# Side-chain replacements in a nanobody modelled against Rhizobium P-II

The starting design is a 123-residue nanobody (VHH) that sits against a helical face and the adjoining strand of nitrogen regulatory protein P-II from Rhizobium. All structures and binding outcomes described here are computed predictions, not measurements.

Target sequence: MKKIEAIFPPSRVGDVRQALLDLSLLEFVLSDVKDFAPRNRSVTRYRGVEHVADDKSAVRLEIVTRDTQTEIVAEAILTALIGYGADTRILVSDVYEILTH

Starting design: QVQLVESGGGMVQPGGSLRLSCAASGFTDSYHFMHWVRRAPGKGPEWVSTINFLGNKTYYADSVKGRFTISRDNAKNTLYLQMNSLKPEDTALYYCAKYKLDYYLYPDALGYWGQGTQVTVSS

Predicted starting complex, target first:
């Protein structure tokens, strides 16, 4: 089994969810996160002092797939995010499920 | 290995039609999402259209909606782009493409690309 983790802008949640629904994938985790990277660097001034931030708000999707479905699911997420290349990351890792029942 | 070979380009007058083909090989046990991307002279790559693995979901850039139709024949491992009502702005080198999922860290992962087929729309 594989776990797919995707980090993307909050404005794209609807498109990503629709892409997963089109594949009949209804079970996943979404969380609000801060995405820290040099590419997110911004500078603001407050009361004459420069403030530097290198994070932005993002959403993290976590979904577990069968090995045979992993590529199709990853491609669906990437397609839903066309045009957001620099603001999006997708990671794939091996996992196994520990059943509690 | 995945191999992609485009064909069907040529010169046409504005308002004309062309059908591009992409012969795909080297897939393992499943079909994949397929894409058309174009590169106009002096410009970077522009996404044109996408089709899902079954061929029942299609996606288009706003600039080509209503004029272009993506399709696939999974029995022949072939991708098509029907281009109607062609405009001079459609002049470009057209590529079929697939994601190369060895690069999951960012969505601009290196893809498999063909050599492209030239489309020229001029009077």
């Amino acid at each position: 089994m594989k776990k797919i983790e995707a980090i993307f802008p909050p404005s794209r949640v609807g498109d990503v969810r629709q892409a997963l629904l089109d594949l009949s994938l209804l079970e996943f985790v979404l969380s609000d996160v801060k995405d820290f990277a040099p590419r997110n660097r911004s500078v603001t001034r407050y009361r004459g002092v420069e403030h530097v931030a290198d994070d932005k708000s993002a959403v993290r999707l976590e979904i577990v797939t069968r090995d045979t479905q992993t590529e199709i699911v990853a491609e669906a997420i990437l397609t839903a995010l066309i045009g957001y290349g620099a603001d999006t990351r997708i990671l794939v890792s091996d996992v196994y499920e520990i059943l509690t029942h | 290995q995945v191999q992609l070979v485009e064909s069907g380009g040529g010169m046409v007058q504005p308002g004309g039609s062309l059908r591009l083909s992409c012969a795909a090989s080297g897939f393992t046990d499943s079909y994949h999402f397929m894409h058309w991307v174009r590169r106009a002279p002096g410009k970077g790559p522009e996404w044109v259209s996408t089709i899902n693995f079954l061929g029942n979901k299609t996606y288009y850039a706003d600039s080509v909606k209503g004029r272009f139709t993506i399709s696939r024949d999974n029995a022949k491992n072939t991708l098509y782009l029907q281009m109607n009502s062609l405009k001079p702005e459609d002049t470009a080198l057209y590529y079929c493409a697939k994601y190369k999922l060895d690069y999951y860290l960012y969505p601009d992962a290196l893809g498999y690309w063909g050599q492209g087929t030239q489309v020229t729309v001029s009077s």

Numbering is sequential along each chain and follows no antibody scheme. Binder H32 and F33 in CDR1, with K98, Y99 and L101 in CDR3, surround target E75. In CDR2, T50 and Y59 rest on target T79, F53 meets target L23 and I72, and K57 pairs with target D22. Framework W47 covers target I82, and binder residues 104–107 lie along target L91, I90 and the residues just before them.

Each round is compared with the parent sequence, meaning the best design up to that point.

Round 1. F33→L is predicted to make the binder bind the target worse. Phenylalanine lies against target E75, A76 and T79, with a backbone hydrogen bond to E75, whereas the leucine variant has no reliable placement. The broad ring probably covers this helix better. F33 stays.

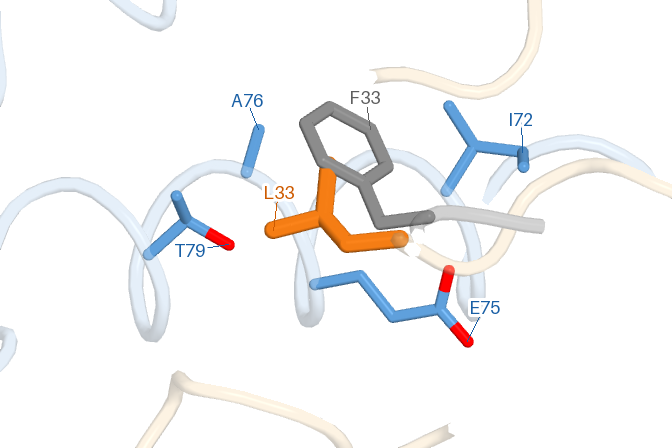
F33→L laid onto the parent's pose, with the old side chain gray, the new one orange, and target I72, E75, A76 and T79 blue. Dashes in these pictures mark polar contacts in a single prediction; the text goes by what most predictions agree on, which may be fewer bonds.

Round 2. Following Y99→L, the modelled complex is less stable. Tyrosine contacts target E75 and L78, and with leucine the binder cannot be positioned with confidence. The shorter side chain may fill the site less well, and the parent sequence stands.

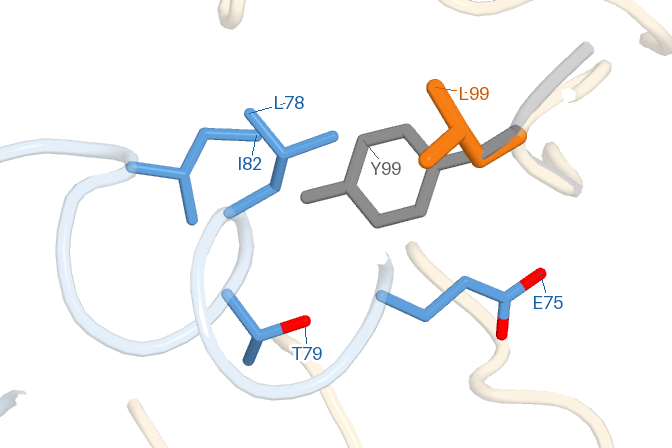
Y99→L beside target E75, L78, T79 and I82.

Round 3. Predicted binding after Y99→F is weaker. Phenylalanine keeps the ring that meets target E75 and L78, yet this variant's placement is also uncertain. Only the hydroxyl is removed, which suggests that it contributes. Y99 is retained.

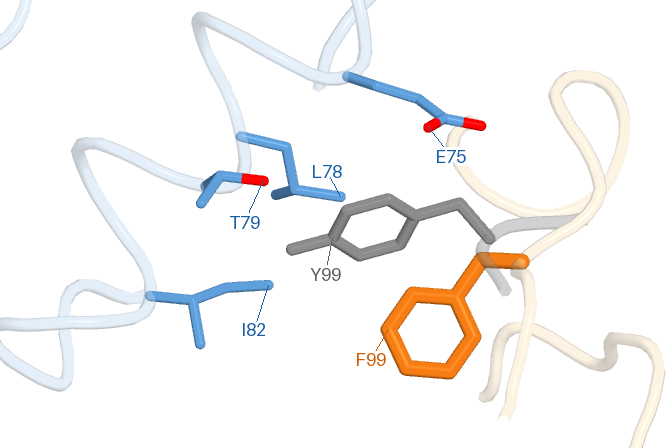
Y99→F with target E75, L78, T79 and I82.

Round 4. L101→R is expected to worsen binding. Leucine rests against target E71 and E75, while the arginine variant finds no well-defined pose. A positive charge might seem to suit two glutamates, but their methylene groups also offer nonpolar surface, which leucine may be using. L101 stays.

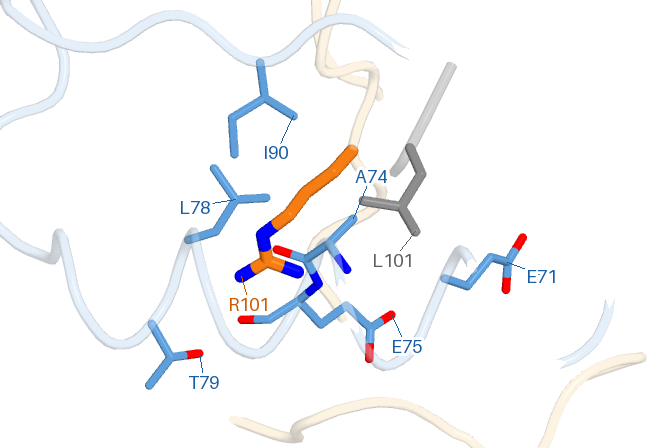
L101→R superimposed on the parent's pose, near target E71, A74, E75 and L78.

Round 5. With Y31→N, the computed complex is more stable. Both side chains only graze target I72. Elsewhere, binder K98 loses its salt bridge to target E75, and binder L101 and Y104 lose contact with target E75 and L91, respectively. These contacts do not explain the gain. N31 enters the parent sequence.

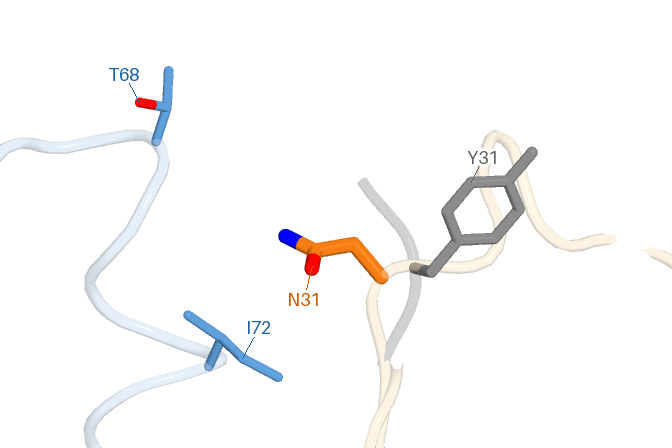
Y31→N near target T68 and I72.

Round 6. Binding after K57→Y is predicted to be far weaker. Lysine lies against target D22 and forms a salt bridge with it, and the tyrosine variant has no dependable pose. Loss of the charge pair is the likely cause, and K57 is kept.

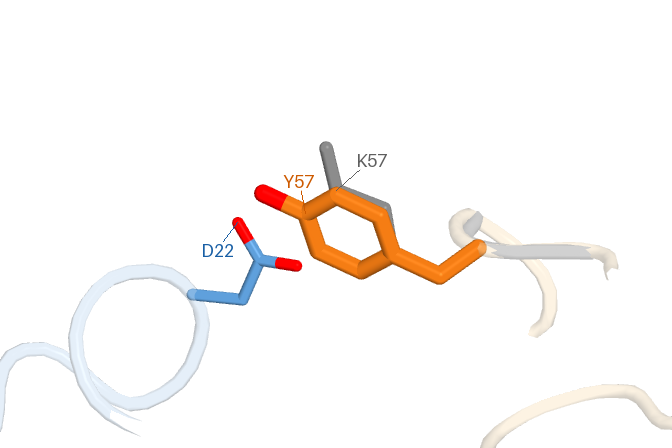
K57→Y overlaid on the parent's pose, opposite target D22.

Round 7. P107→L makes little difference to predicted binding. In the current parent, this CDR3 proline only brushes target I90. Leucine reaches both target L78 and I90, and binder H32 gains a hydrogen bond to target E75. The added contact may be offset by losing proline's rigidity. P107 stays.

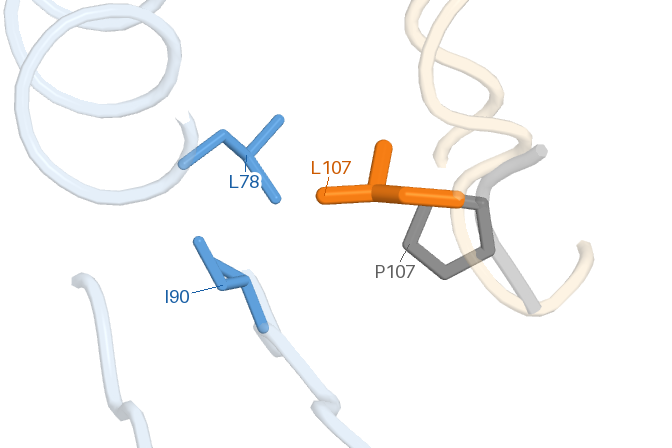
P107→L beside target L78 and I90.

Round 8. Following F53→H, the modelled complex is more stable. Phenylalanine touches target L23 and I72, and histidine keeps only I72. A smaller, more polar ring may suit this part of CDR2, although the contacts alone do not account for the improvement. H53 is carried forward with N31.

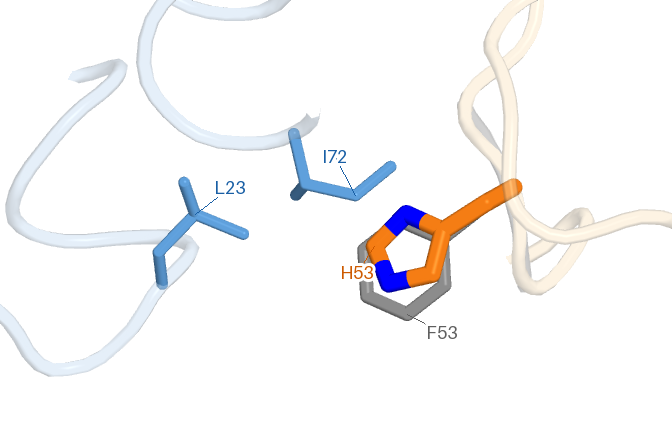
F53→H with target L23 and I72.

Round 9. Computed binding after Y106→S is about the same. Neither residue holds a consistent target contact in this background, although binder Y103 gains packing against target V92. The ring at position 106 appears dispensable, but the parent sequence is unchanged.

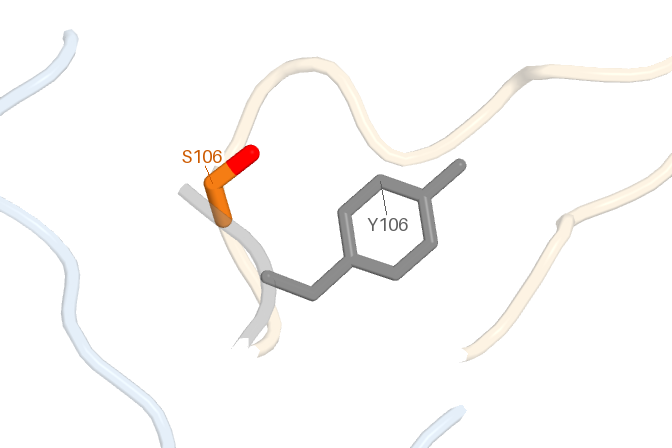
Y106→S, with no target residue near enough to be drawn.

Round 10. Y99→L, now alongside N31 and H53, is predicted to make binding far worse. In this parent, tyrosine contacts target E75 and L78 and hydrogen-bonds to both the backbone and side chain of target T79. Leucine preserves the packing but loses those bonds, and a new salt bridge from binder K98 to target E71 does not compensate. Together with round 3, this points to a role for the hydroxyl. Y99 stays.

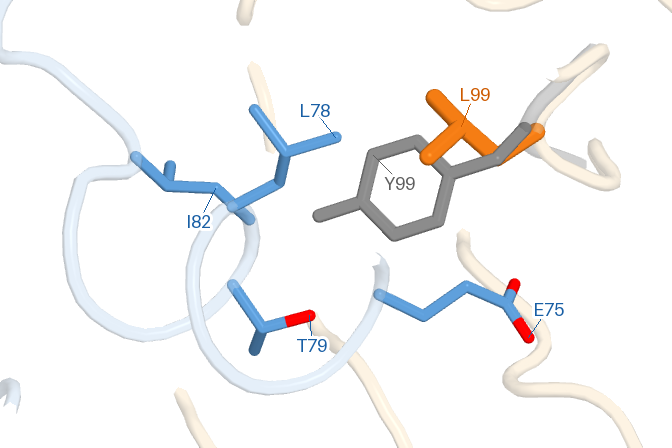
Y99→L among target E75, L78, T79 and I82.

Round 11. Following Y59→N, the predicted complex is about equally stable. Tyrosine leans on target T79, which asparagine scarcely reaches, so this CDR2 contact seems to contribute little. The replacement is not carried forward.

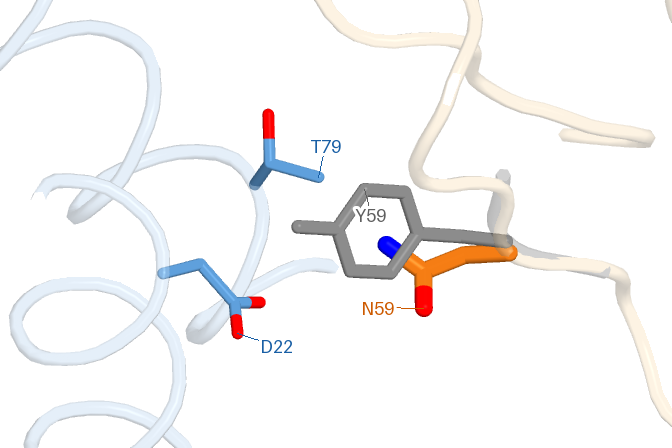
Y59→N near target D22 and T79.

Round 12. Modelled binding after L101→Y is much weaker. Leucine spans target E71 and E75, but tyrosine meets only E71. The binder shifts, its K98 gaining a salt bridge to target E71 and its Y99 losing the hydrogen bonds to target T79. The ring may be too bulky to lie against the helix as leucine does. L101 is retained.

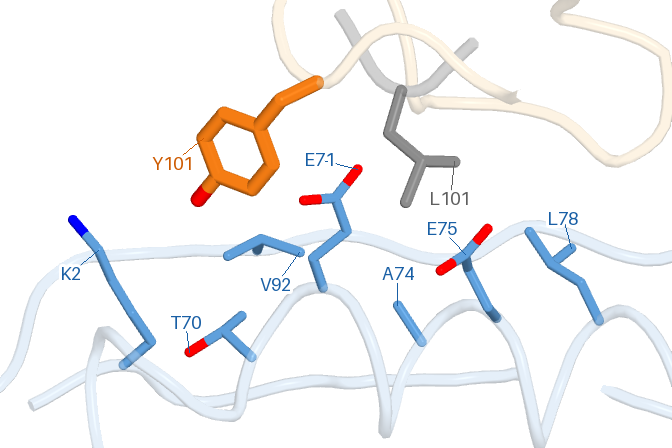
L101→Y with target T70, E71, A74, E75, L78 and V92.

Round 13. T50→Q is expected to make the binder bind far worse. Threonine's packing against target T79 gives way to a hydrogen bond from glutamine. The binder again moves, pairing K98 with target E71 and breaking the bonds from Y99 to target T79. The longer side chain plausibly crowds a close approach to the helix. T50 stays.

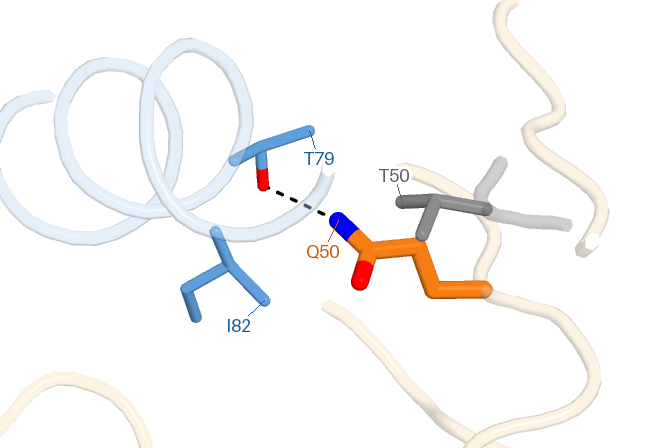
T50→Q beside target T79 and I82.

Round 14. After L110→F, the computed complex is more stable. Neither side chain at this CDR3 position makes lasting contact with the target, but the pose changes. Binder K98 gains salt bridges to target E71 and E75, and binder L101 reaches target T70, while binder Y99 gives up its hydrogen bonds to target T79. Phenylalanine may act indirectly, by altering how CDR3 is supported, and the lost bonds are evidently not required in this arrangement. F110 joins the parent sequence.

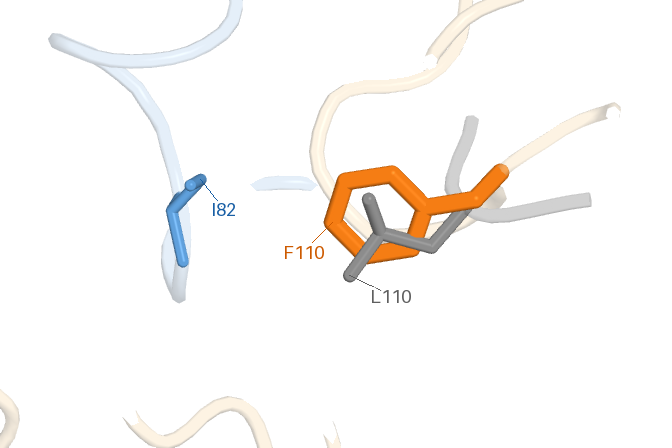
L110→F with target I82.

Round 15. Predicted binding after L101→Q is far weaker. Leucine now lies on target T70 and E71, whereas glutamine holds no steady contact. Binder K98 also loses its salt bridge to target E75, binder Y103 its backbone bond to target V92, and binder L105 its contact with target L78, though binder N31 gains contact with target I72. With rounds 4 and 12, this suggests that a medium-sized nonpolar side chain helps seat CDR3. L101 is kept.

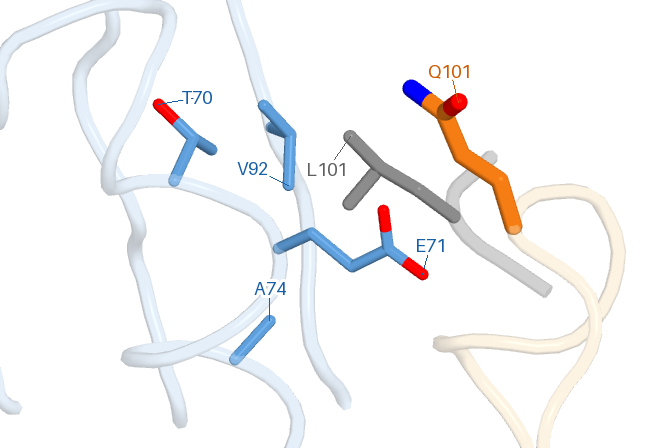
L101→Q near target T70, E71, A74 and V92.

Round 16. L105→I worsens modelled binding. Leucine fits a hydrophobic patch formed by target L78, I90 and V92. Isoleucine keeps L78, I90 and the backbone hydrogen bond to I90 but misses V92, and binder L101 loses target T70. Branching nearer the backbone probably fits the patch less well. L105 stays.

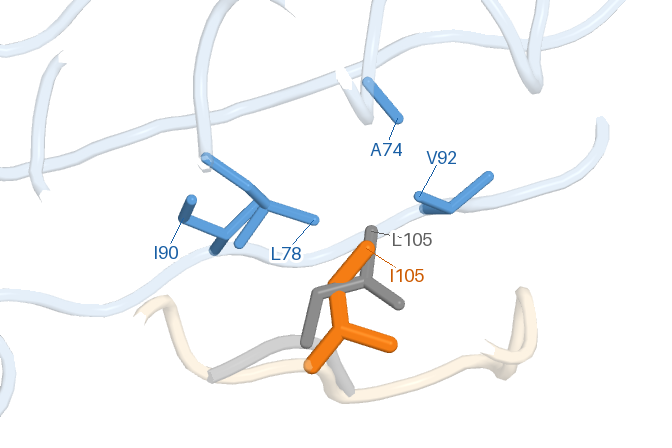
L105→I among target A74, L78, I90 and V92.

Round 17. Following K98→L, the complex is predicted to be less stable. Lysine forms salt bridges with target E71 and E75, while leucine makes no persistent contact. Binder L101 trades target T70 for E75, binder Y103 and L105 lose their backbone bond and packing with target V92, and binder N31 picks up target I72. The positive charge appears to help hold CDR3 on the acidic helix. K98 is retained.

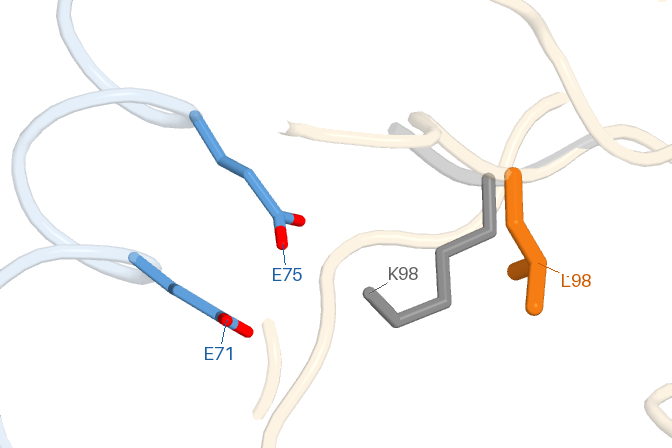
K98→L opposite target E71 and E75.

The best design of the series is Y31→N/F53→H/L110→F. It has a confidently modelled interface and is predicted to bind far better than the starting design.

Final sequence: QVQLVESGGGMVQPGGSLRLSCAASGFTDSNHFMHWVRRAPGKGPEWVSTINHLGNKTYYADSVKGRFTISRDNAKNTLYLQMNSLKPEDTALYYCAKYKLDYYLYPDAFGYWGQGTQVTVSS

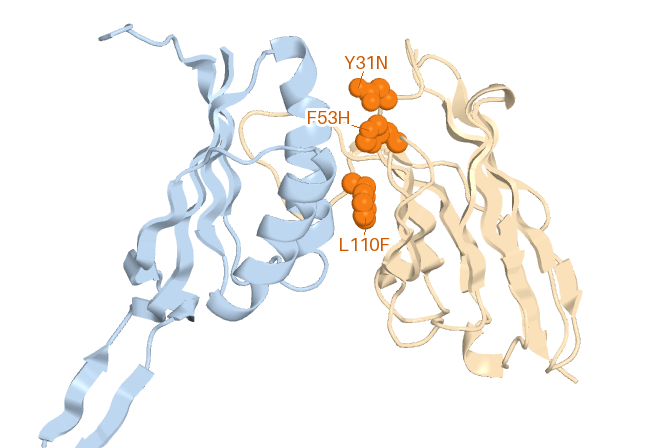
The whole final complex, with the target pale blue, the binder pale orange, and the side chains of Y31→N/F53→H/L110→F as orange spheres.

Against this target, the predictions favor a binder that combines charge pairing with closely fitted packing. Lysines at binder positions 57 and 98 face target D22 and the E71/E75 pair, respectively. Along the target helix, the preferred binder residues are an aromatic F33, a compact T50, a hydroxyl-bearing Y99 and an aliphatic L101. At the target strand, binder Y103 and L105 pair through their backbones with target V92 and I90, and leucine at 105 fills the adjacent hydrophobic patch.

The predictions also favor the smaller, polar N31 and H53 and the aromatic F110, for less certain reasons, and they tolerate the replacements tried at binder positions 59, 106 and 107. They disfavor removing either lysine's charge, putting leucine at 33 or 99, dropping the hydroxyl at 99, lengthening residue 50, moving the branch at 105, or placing a charged, polar or bulky side chain at 101.